# Binder Positions at the Aromatic and Basic Face of a Lytic Transglycosylase

The target is a lytic transglycosylase from Burkholderiales, possibly one domain of the full protein. Enzymes of this family cleave the peptidoglycan of the bacterial cell wall.

Target sequence: MVAGFALLPAVASASCWEEAAQRYGIDPLLLKAIAWQESRGWTGAIGPKLPDGNQALGLMQINTIHLPALAKFGIRREDLFDACINQKVGAWILADCMRRFGQIWRAVGCYYAGPGSKNFSAQEKYVSGVRRYYEGYRCKSSPKGCACEGS

The binder is a 65-residue helical miniprotein.

Starting design: MTGLEKLKKLLSNKKYLDIIGKVLGIKDPDEFAEEFLAGQEEFAPLDDDIKEVVDEFKELIKKHS

Structure prediction before any mutation:
């Protein structure tokens, strides 16, 4: 008899990053890189109010403009401060961008600026940062160490 | 010192932590410090990226001191 826990192999081998990523076929290290770029890993992060009254919330800085769609899945504003829920929502947004553009770094730019944005310079700057953090995670995961980073 | 060690030292300084809390609108700075440090240990890509966070907090403290 098992009372709750850690004995299921999936719990020991899976994280919310891996679960969120697997659902949409996204590299979990890419989701982590976006989260680092957005909040430095802080689940309580609250972005500044935008002119339309929306703001970005939590680990992956989910824009509150998504709340009407998220309500259909039972996800409320306060749920976005839960790391696992936030990660899954972020993956969902990135997956929509991936469906639109078919290329991962264009999809990351879309995550930042929205699918209709023509501010390619800002998108490239954001993508460059995320890409650097992504390479850091890949180096950290490598048994050979971090030969691929400059700092 | 590692970036994580530097961050722990910075956030243990009550004056600095209070400044950070005011600027970021943090209701409970001690709770923030505990949660943020735990997140850094788990989620940071490389230690140098934590050092960047330390530098960002130092800039914020300098600007608001």
């Amino acid at each position: 008899m098992v009372a709750g826990f850690a004995l299921l192999p999936a719990v020991a081998s899976a994280s919310c990053w891996e679960e969120a990523a697997q659902r949409y076929g996204i590299d979990p290290l890419l989701l982590k890189a976006i989260a680092w770029q957005e909040s430095r890993g802080w689940t309580g992060a609250i972005g500044p109010k935008l002119p339309d009254g929306n703001q970005a919330l939590g680990l992956m800085q989910i824009n509150t403009i998504h709340l009407p769609a998220l309500a259909k899945f039972g996800i409320r504003r306060e749920d976005l401060f839960d790391a696992c829920i936030n990660q899954k929502v972020g993956a969902w947004i990135l997956a929509d961008c991936m469906r639109r553009f078919g290329q991962i770094w264009r999809a990351v730019g879309c995550y930042y600026a929205g699918p209709g944005s023509k501010n390619f310079s800002a998108q490239e700057k954001y993508v460059s940062g995320v890409r650097r953090y992504y390479e850091g995670y890949r180096c950290k995961s490598s048994p050979k160490g971090c030969a691929c980073e400059g700092s | 010192m590692t970036g994580l060690e530097k961050l722990k030292k910075l956030l243990s300084n009550k004056k600095y932590l209070d400044i950070i809390g005011k600027v970021l609108g943090i209701k409970d700075p001690d709770e923030f410090a505990e949660e943020f440090l735990a997140g850094q240990e788990e989620f940071a890509p490389l230690d140098d990226d934590i050092k960047e966070v330390v530098d960002e907090f130092k800039e914020l403290i300098k600007k608001h001191s």

Every structure and every verdict below comes from computation; none has been tested at the bench.

The starting design meets the target through its helices 3 and 4 and the loops beside them. On helix 3, F32 and F36 lie against the target's W42, Q40 packs on W36 and bonds to the backbone of R40, and F43 packs on W17. In the loop that follows, P45 rests on the target's W36, Y133, G136 and Y137, with A44 and L46 on either side. Helix 4 adds charge: D49 and E52 pair with the target's R132, and E56 pairs with R40. The surface being met is thus both aromatic and basic.

Each mutant is compared with the parent, meaning the best design so far, and a swap is carried forward only when its mutant replaces that parent.

## 1. F36R and P45V

The first mutant combines F36R on helix 3 with P45V in the loop before helix 4. Together they are expected to hurt badly, and the starting design remains the parent. There, F36 packs on the target's R40 and W42, and P45 covers W36, Y133, G136 and Y137. The mutant settles into no reliable predicted pose, so its new contacts cannot be read. One plausible factor is charge, since R36 would bring a positive group towards the target's R40.

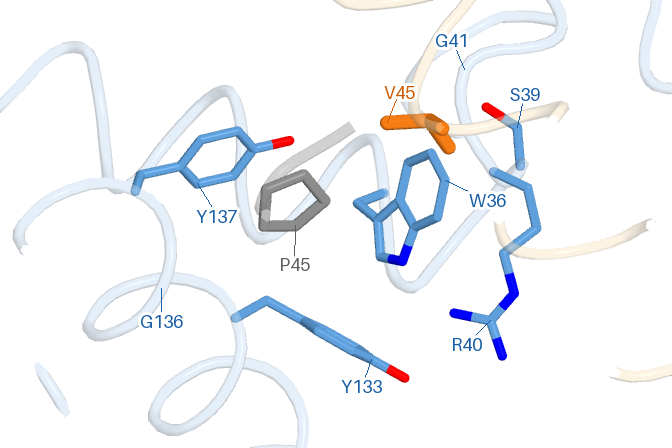
Close-up of P45V laid onto the earlier design's pose, near target residues W36, Y133, G136 and Y137, with the old side chain gray, the new one orange and the target's residues blue. In every panel, a dashed line is a polar contact in that particular model; the text follows the consensus of the predictions, so the two can differ.

## 2. L46G and E56K

The next mutant pairs L46G, in the same loop, with E56K on helix 4. It is expected to reduce affinity, and the parent is kept. L46 had packed on the target's G136, whereas G46 has only a slight contact with K140. E56 had formed a salt bridge with the target's R40, and K56 finds no stable partner. Lysine and arginine carry the same charge, which probably accounts for part of the loss, though the two swaps are not separated.

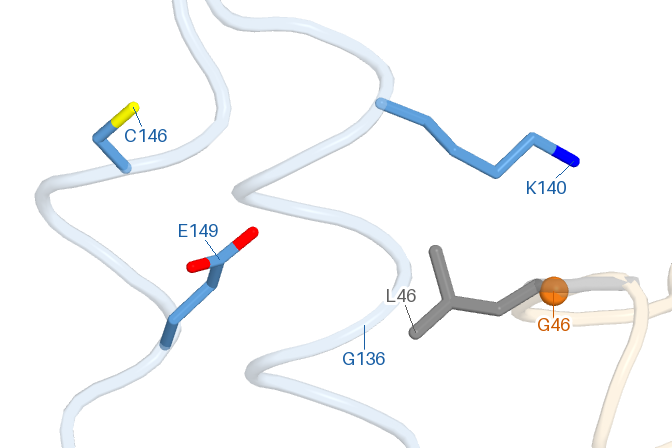
Close-up of L46G, with target residues G136, K140, C146 and E149.

## 3. P45V

Here P45V is made alone in the starting design. It is expected to hurt badly even without a partner, so the parent again stands. V45 keeps its packing on the target's Y137 and gains a backbone hydrogen bond to K140, but it gives up W36, Y133 and G136. Nearby, A44 loses its own backbone bond to K140, and E52 loses its salt bridge with R132. Valine is also nonpolar, so the likelier problem is lost contact area rather than lost greasiness.

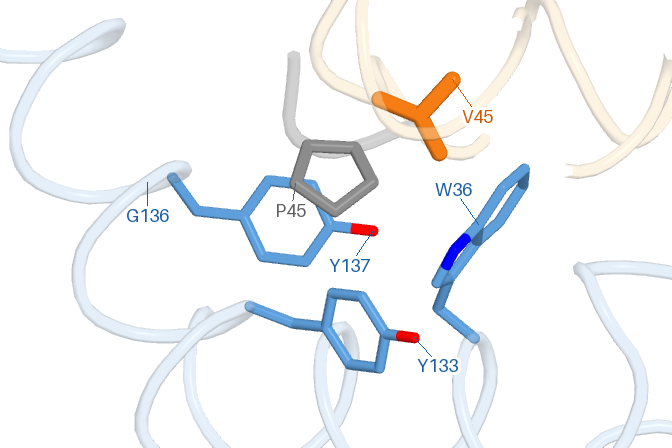
Close-up of P45V, with target residues W36, Y133, G136 and Y137.

## 4. E42L and F43N

Two neighbours at the end of helix 3 change together: E42L and F43N. The pair is expected to enhance affinity, and this mutant becomes the new parent. E42 had only a faint contact with the target's K32; L42 packs on S13 and makes a backbone hydrogen bond to W17. F43 gives up its packing on W17, but N43 packs on W36, and its side chain bonds to the backbone of K32. N43 also hydrogen-bonds to Y137, and its backbone bonds to both K32 and Y137. Elsewhere, E35 gains a bond to W42 and L46 reaches K140, while A44 and P45 lose some contacts. Asparagine's polarity seems to suit this spot, though the credit is shared with L42.

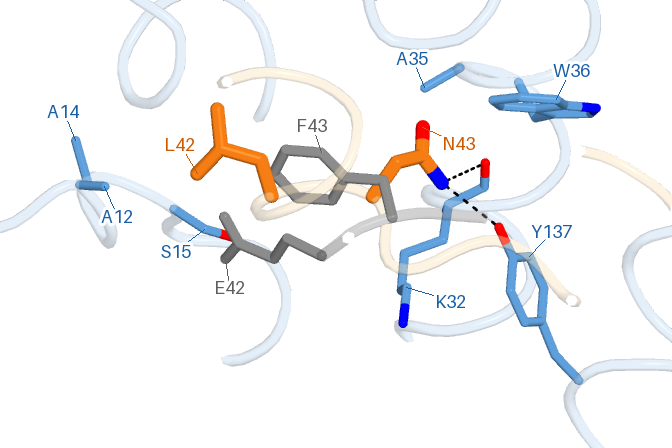
Close-up of E42L and F43N, with target residues including K32, A35, W36 and Y137.

## 5. L24Y and G39Q

This mutant joins L24Y on helix 2 to G39Q on helix 3. It is expected to hurt badly, and the parent is unchanged. Position 24 has no steady contact with the target before or after. G39 lies lightly against the target's G41, and Q39 adds only a light touch on T43. Meanwhile E35 loses its bond to W42, L42 its backbone bond to W17, and N43 its bond to the backbone of K32. Glutamine's greater size may disturb this close approach, but the contacts do not settle the matter.

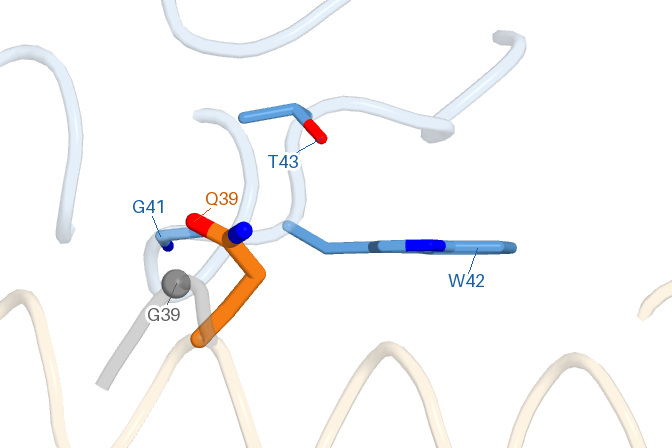
Close-up of G39Q, with target residues G41, W42 and T43.

## 6. E41M and L46Y

E41M on helix 3 is tried with L46Y in the loop. A large loss of affinity is expected, and the parent stays. Position 41 makes no steady contact in either form. Y46 still packs on the target's G136 but leaves K140, and the whole predicted pose shifts. A44 regains W36 and a backbone bond to K140, and N43 now packs on K32. Against that, the bonds from E35 to W42, from L42's backbone to W17 and from N43 to the K32 backbone all disappear. Tyrosine may simply be too large for leucine's place.

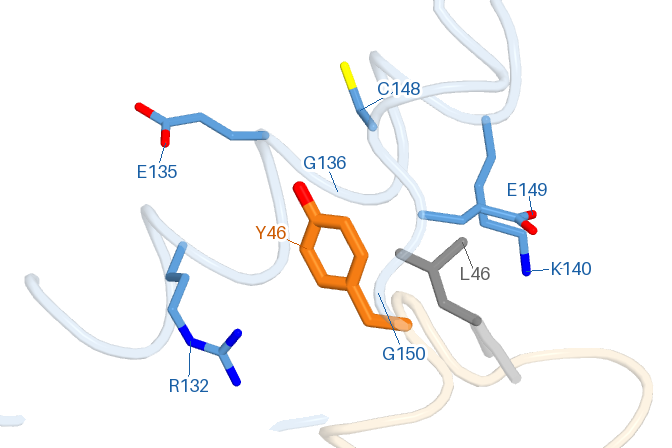
Close-up of L46Y, with target residues including R132, G136 and K140.

## 7. I26F and E35P

The swaps here are I26F, in the loop before helix 3, and E35P, within that helix. Combined, they are expected to hurt badly, leaving the parent in place. F26 packs on the target's W42 just as I26 did. E35, however, had a hydrogen bond to that same W42, and P35 makes no steady contact. Proline's side chain has no polar group to replace the bond, which may explain some of the drop. N43's new packing on G41 evidently does not make up for it.

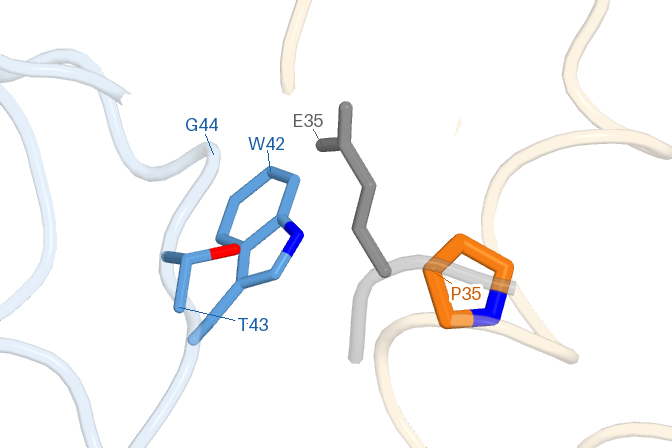
Close-up of E35P, with target residues W42, T43 and G44.

## 8. L42E and L46I

L42E restores the starting residue at the end of helix 3, and L46I alters the loop. This mutant, too, is expected to reduce affinity greatly, so the parent holds. L42 had packed on the target's S13 and bonded through its backbone to W17; E42 merely grazes K32. I46 keeps G136 but loses K140. The pose shifts, and the bonds from E35 to W42 and from N43 to the K32 backbone are lost. A charged side chain is a poor substitute for leucine's nonpolar packing, although I46 may share the blame.

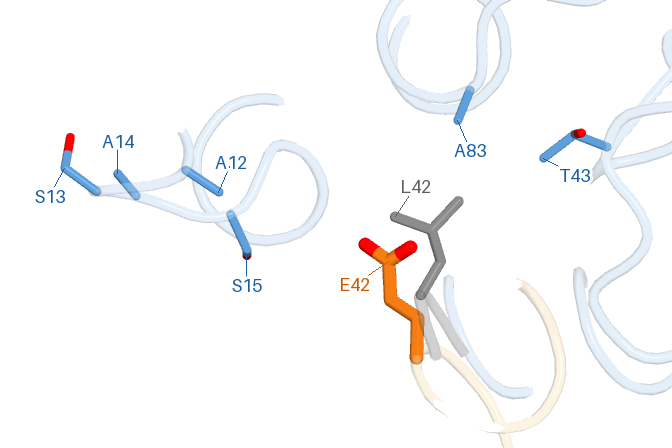
Close-up of L42E, with target residues including S13, T43 and A83.

## 9. G39A and L42Y

Both swaps are on helix 3: G39A and L42Y. Affinity is expected to stay about where it was, and the parent is retained. A39 packs on the target's G41, a small gain. Y42 loses S13 and the backbone bond to W17, keeping only a light contact with K32. A44 and P45 recover contacts with W36, K140 and Y133, while E35 loses its bond to W42 and N43 loses both its bond to the K32 backbone and its packing on W36. The gains and losses may roughly cancel.

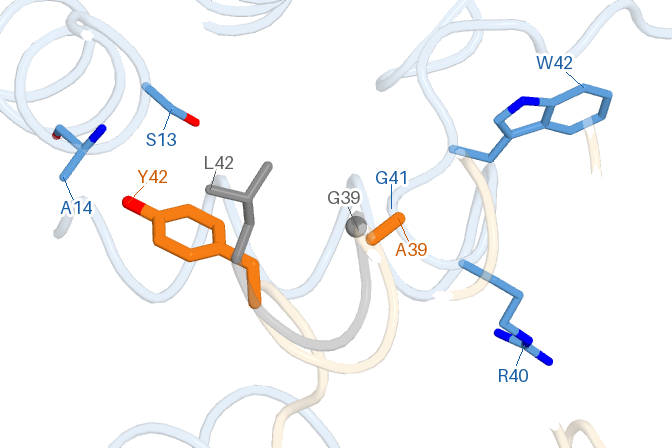
Close-up of G39A and L42Y with the old binder laid onto the new pose, near target residues S13, R40, G41 and W42.

## 10. L24Y and D49Q

L24Y returns, this time beside D49Q at the start of helix 4. The mutant is expected to help, and it becomes the parent with both swaps on board. Y24 still has no steady contact with the target. D49 had packed on W36 and Y133 and formed a salt bridge with R132. Q49 gives up that bridge, keeps the packing, and adds packing and a hydrogen bond to Y137. N43 gains G41 but loses its backbone bond to Y137, and L46 now packs on Y137. Glutamine's longer, neutral, polar side chain may suit the tyrosines better, though Y24's share is unknown.

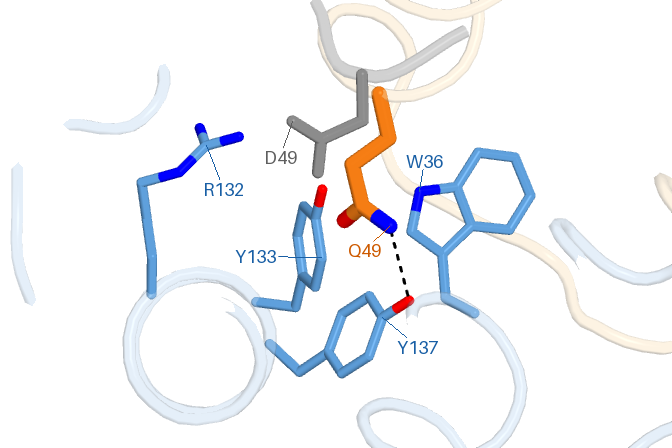
Close-up of D49Q, with target residues W36, R132, Y133 and Y137.

## 11. A44Y and L46Q

Two loop positions change at once, through A44Y and L46Q. The result is expected to hurt, and the parent survives. A44 only grazes the target's K32, and Y44 does little more, lightly touching K32 and Y137. Q46 bonds to the backbone of G136 and still packs there, but it loses Y137 and K140. N43 and E52 each gain a bond, to Y137 and Y133, while packing by N43 on G41 and by Q49 on Y137 is lost. Swapping a nonpolar side chain for a polar one at 46 may cost more packing than its new bond returns.

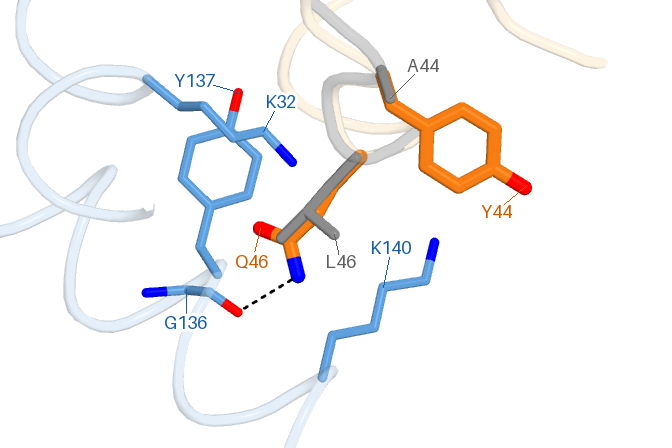
Close-up of A44Y and L46Q, with target residues K32, G136, Y137 and K140.

## 12. I26L and F36L

Leucine replaces two nonpolar residues in I26L and F36L. No real change in affinity is expected, so neither swap is carried forward. The contacts are just as steady: L26 packs on the target's W42, as I26 did, and L36 packs on R40 and W42, as F36 did. Leucine preserves the nonpolar character of both positions, which is probably why so little changes.

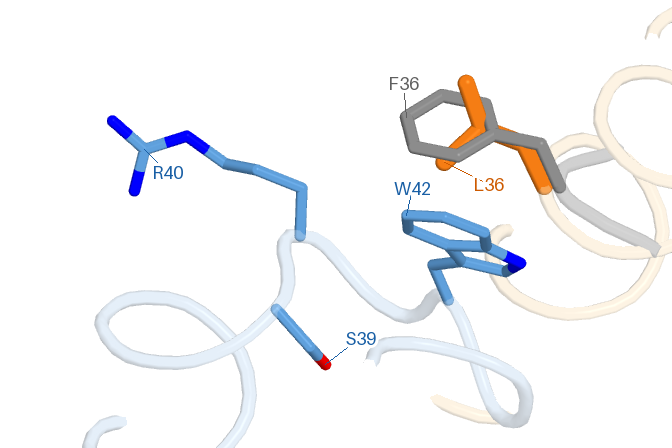
Close-up of F36L, with target residues S39, R40 and W42.

## 13. A44E

A44E, in the loop after helix 3, is made alone. It is expected to enhance affinity and becomes the new parent. Where A44 only brushed the target's K32, E44 forms a salt bridge with it. N43 also gains a side-chain hydrogen bond and a backbone one to Y137, while L46 and Q49 lose their packing on that tyrosine. The simplest reading is charge: an acidic side chain now faces a basic one.

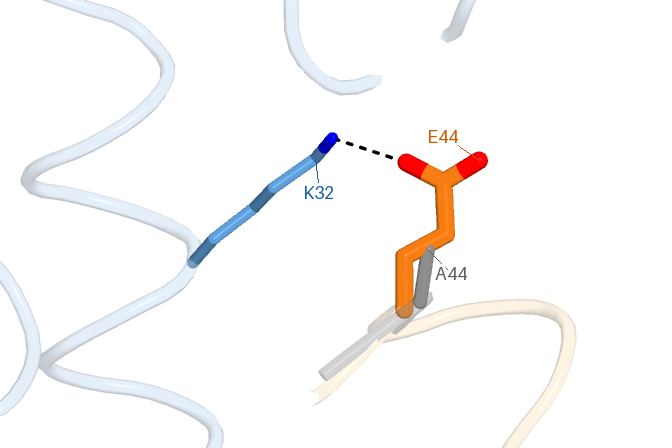
Close-up of A44E, with target residue K32.

## 14. L4M and N43F

L4M on helix 1 accompanies N43F, which restores the starting phenylalanine on helix 3. The mutant is expected to reduce affinity, and the parent remains. Position 4 has no steady contact in either form. F43 packs widely, on the target's W17, K32, A35, W36, G41 and L59, but the side-chain bond to the K32 backbone and both bonds to Y137 are gone. L42 loses W17 and L59, and E44 loses its salt bridge with K32. Phenylalanine cannot replace asparagine's polar contacts, and that may outweigh the added packing.

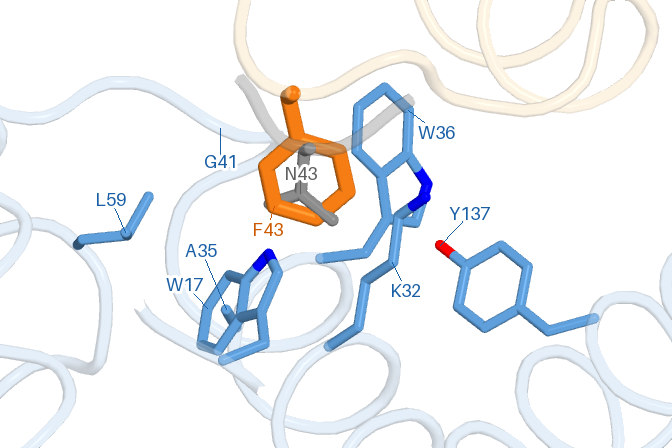
Close-up of N43F, with target residues including W17, K32, W36 and Y137.

## 15. L4W and E44A

L4W is combined with E44A, which undoes the earlier loop swap. The pair is expected to hurt badly, and the parent stays as it is. A44 has only light contact with the target's K32 and Y137, so the salt bridge to K32 is lost. Losing that charge pairing fits the direction of the result. W4 makes no steady contact, and whether it adds to the size of the drop cannot be told from the interface.

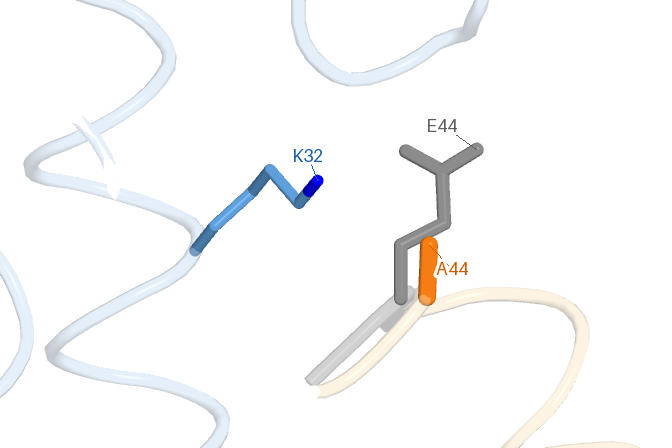
Close-up of E44A, with target residue K32.

## 16. Q40A and N43F

N43F appears again, now with Q40A one helical turn earlier. This combination is expected to cause a large loss, and the parent is kept. Q40 had packed on the target's W36 and bonded to the backbone of R40; A40 makes no steady contact. F43 repeats its broad packing, and once more the polar bonds of N43 and the E44 salt bridge disappear. L46 and Q49 gain Y137, and I50 gains W36. Alanine is too small and nonpolar to do glutamine's work, a likely part of the cost.

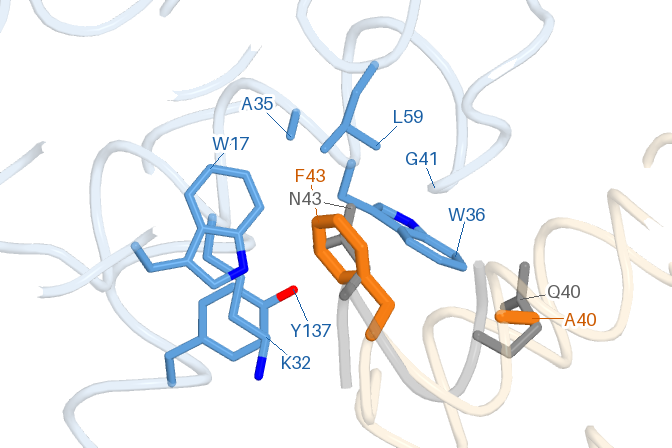
Close-up of Q40A and N43F, with target residues including W17, K32, W36 and Y137.

## 17. L42E

Finally, L42E is tested alone. It is expected to hurt badly, and the parent stands. L42 packs on the target's L59 and makes a backbone hydrogen bond to W17, while E42 only brushes W17 and Q87. N43 suffers as well, losing its bond to the K32 backbone, its packing on W36 and its backbone bond to Y137. New packing by L46 and Q49 on Y137 does not compensate. Glutamate's charge appears ill suited to leucine's nonpolar role.

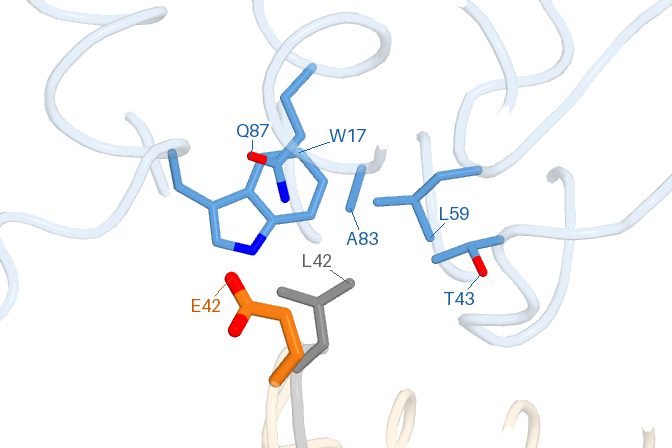
Close-up of L42E, with target residues W17, T43, L59, A83 and Q87.

## The best design

The overall best is the parent left standing: the starting design with L24Y, E42L, F43N, A44E and D49Q. It is expected to enhance affinity greatly over the start, and its predicted interface is confident.

Final design: MTGLEKLKKLLSNKKYLDIIGKVYGIKDPDEFAEEFLAGQELNEPLDDQIKEVVDEFKELIKKHS

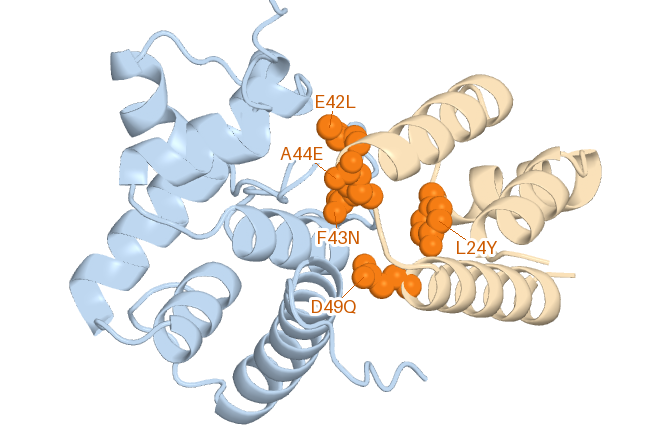
The whole final complex, with the target pale blue, the binder pale orange and the side chains that differ from the start shown as orange spheres.

## What this target wants from a binder

The predictions favor a nonpolar patch on the target's W42, supplied by binder positions 26, 32 and 36. Leucine serves about as well as the original residues at 26 and 36. Nearby, E35 and Q40 add polar contacts to W42 and the R40 backbone; the mutants that removed them did poorly, but always alongside another swap.

At the end of helix 3, position 42 favors a nonpolar residue. Glutamate is costly there even by itself, while tyrosine was roughly neutral in a pair. Position 43 seems to favor asparagine, whose polar bonds appear worth more than phenylalanine's wider packing, though no mutant tested it alone.

In the loop, glutamate at 44 is the clearest gain, matching the target's K32. Proline at 45 should stay, since valine alone is expected to hurt badly. Leucine at 46 looks best left in place: glycine, tyrosine, isoleucine and glutamine all appeared in losing mutants, none of them in isolation.

On helix 4, glutamine at 49 appears to suit W36 and Y133, with the caveat that it arrived with L24Y. Acidic residues at 52 and 56 face the target's R132 and R40, and a lysine at 56 is best avoided.

The broader lesson is to match each part of the surface: nonpolar side chains on the tryptophans, acids opposite the basic residues, and polar groups where backbone and tyrosine bonds are within reach. More packing alone is not predicted to be enough.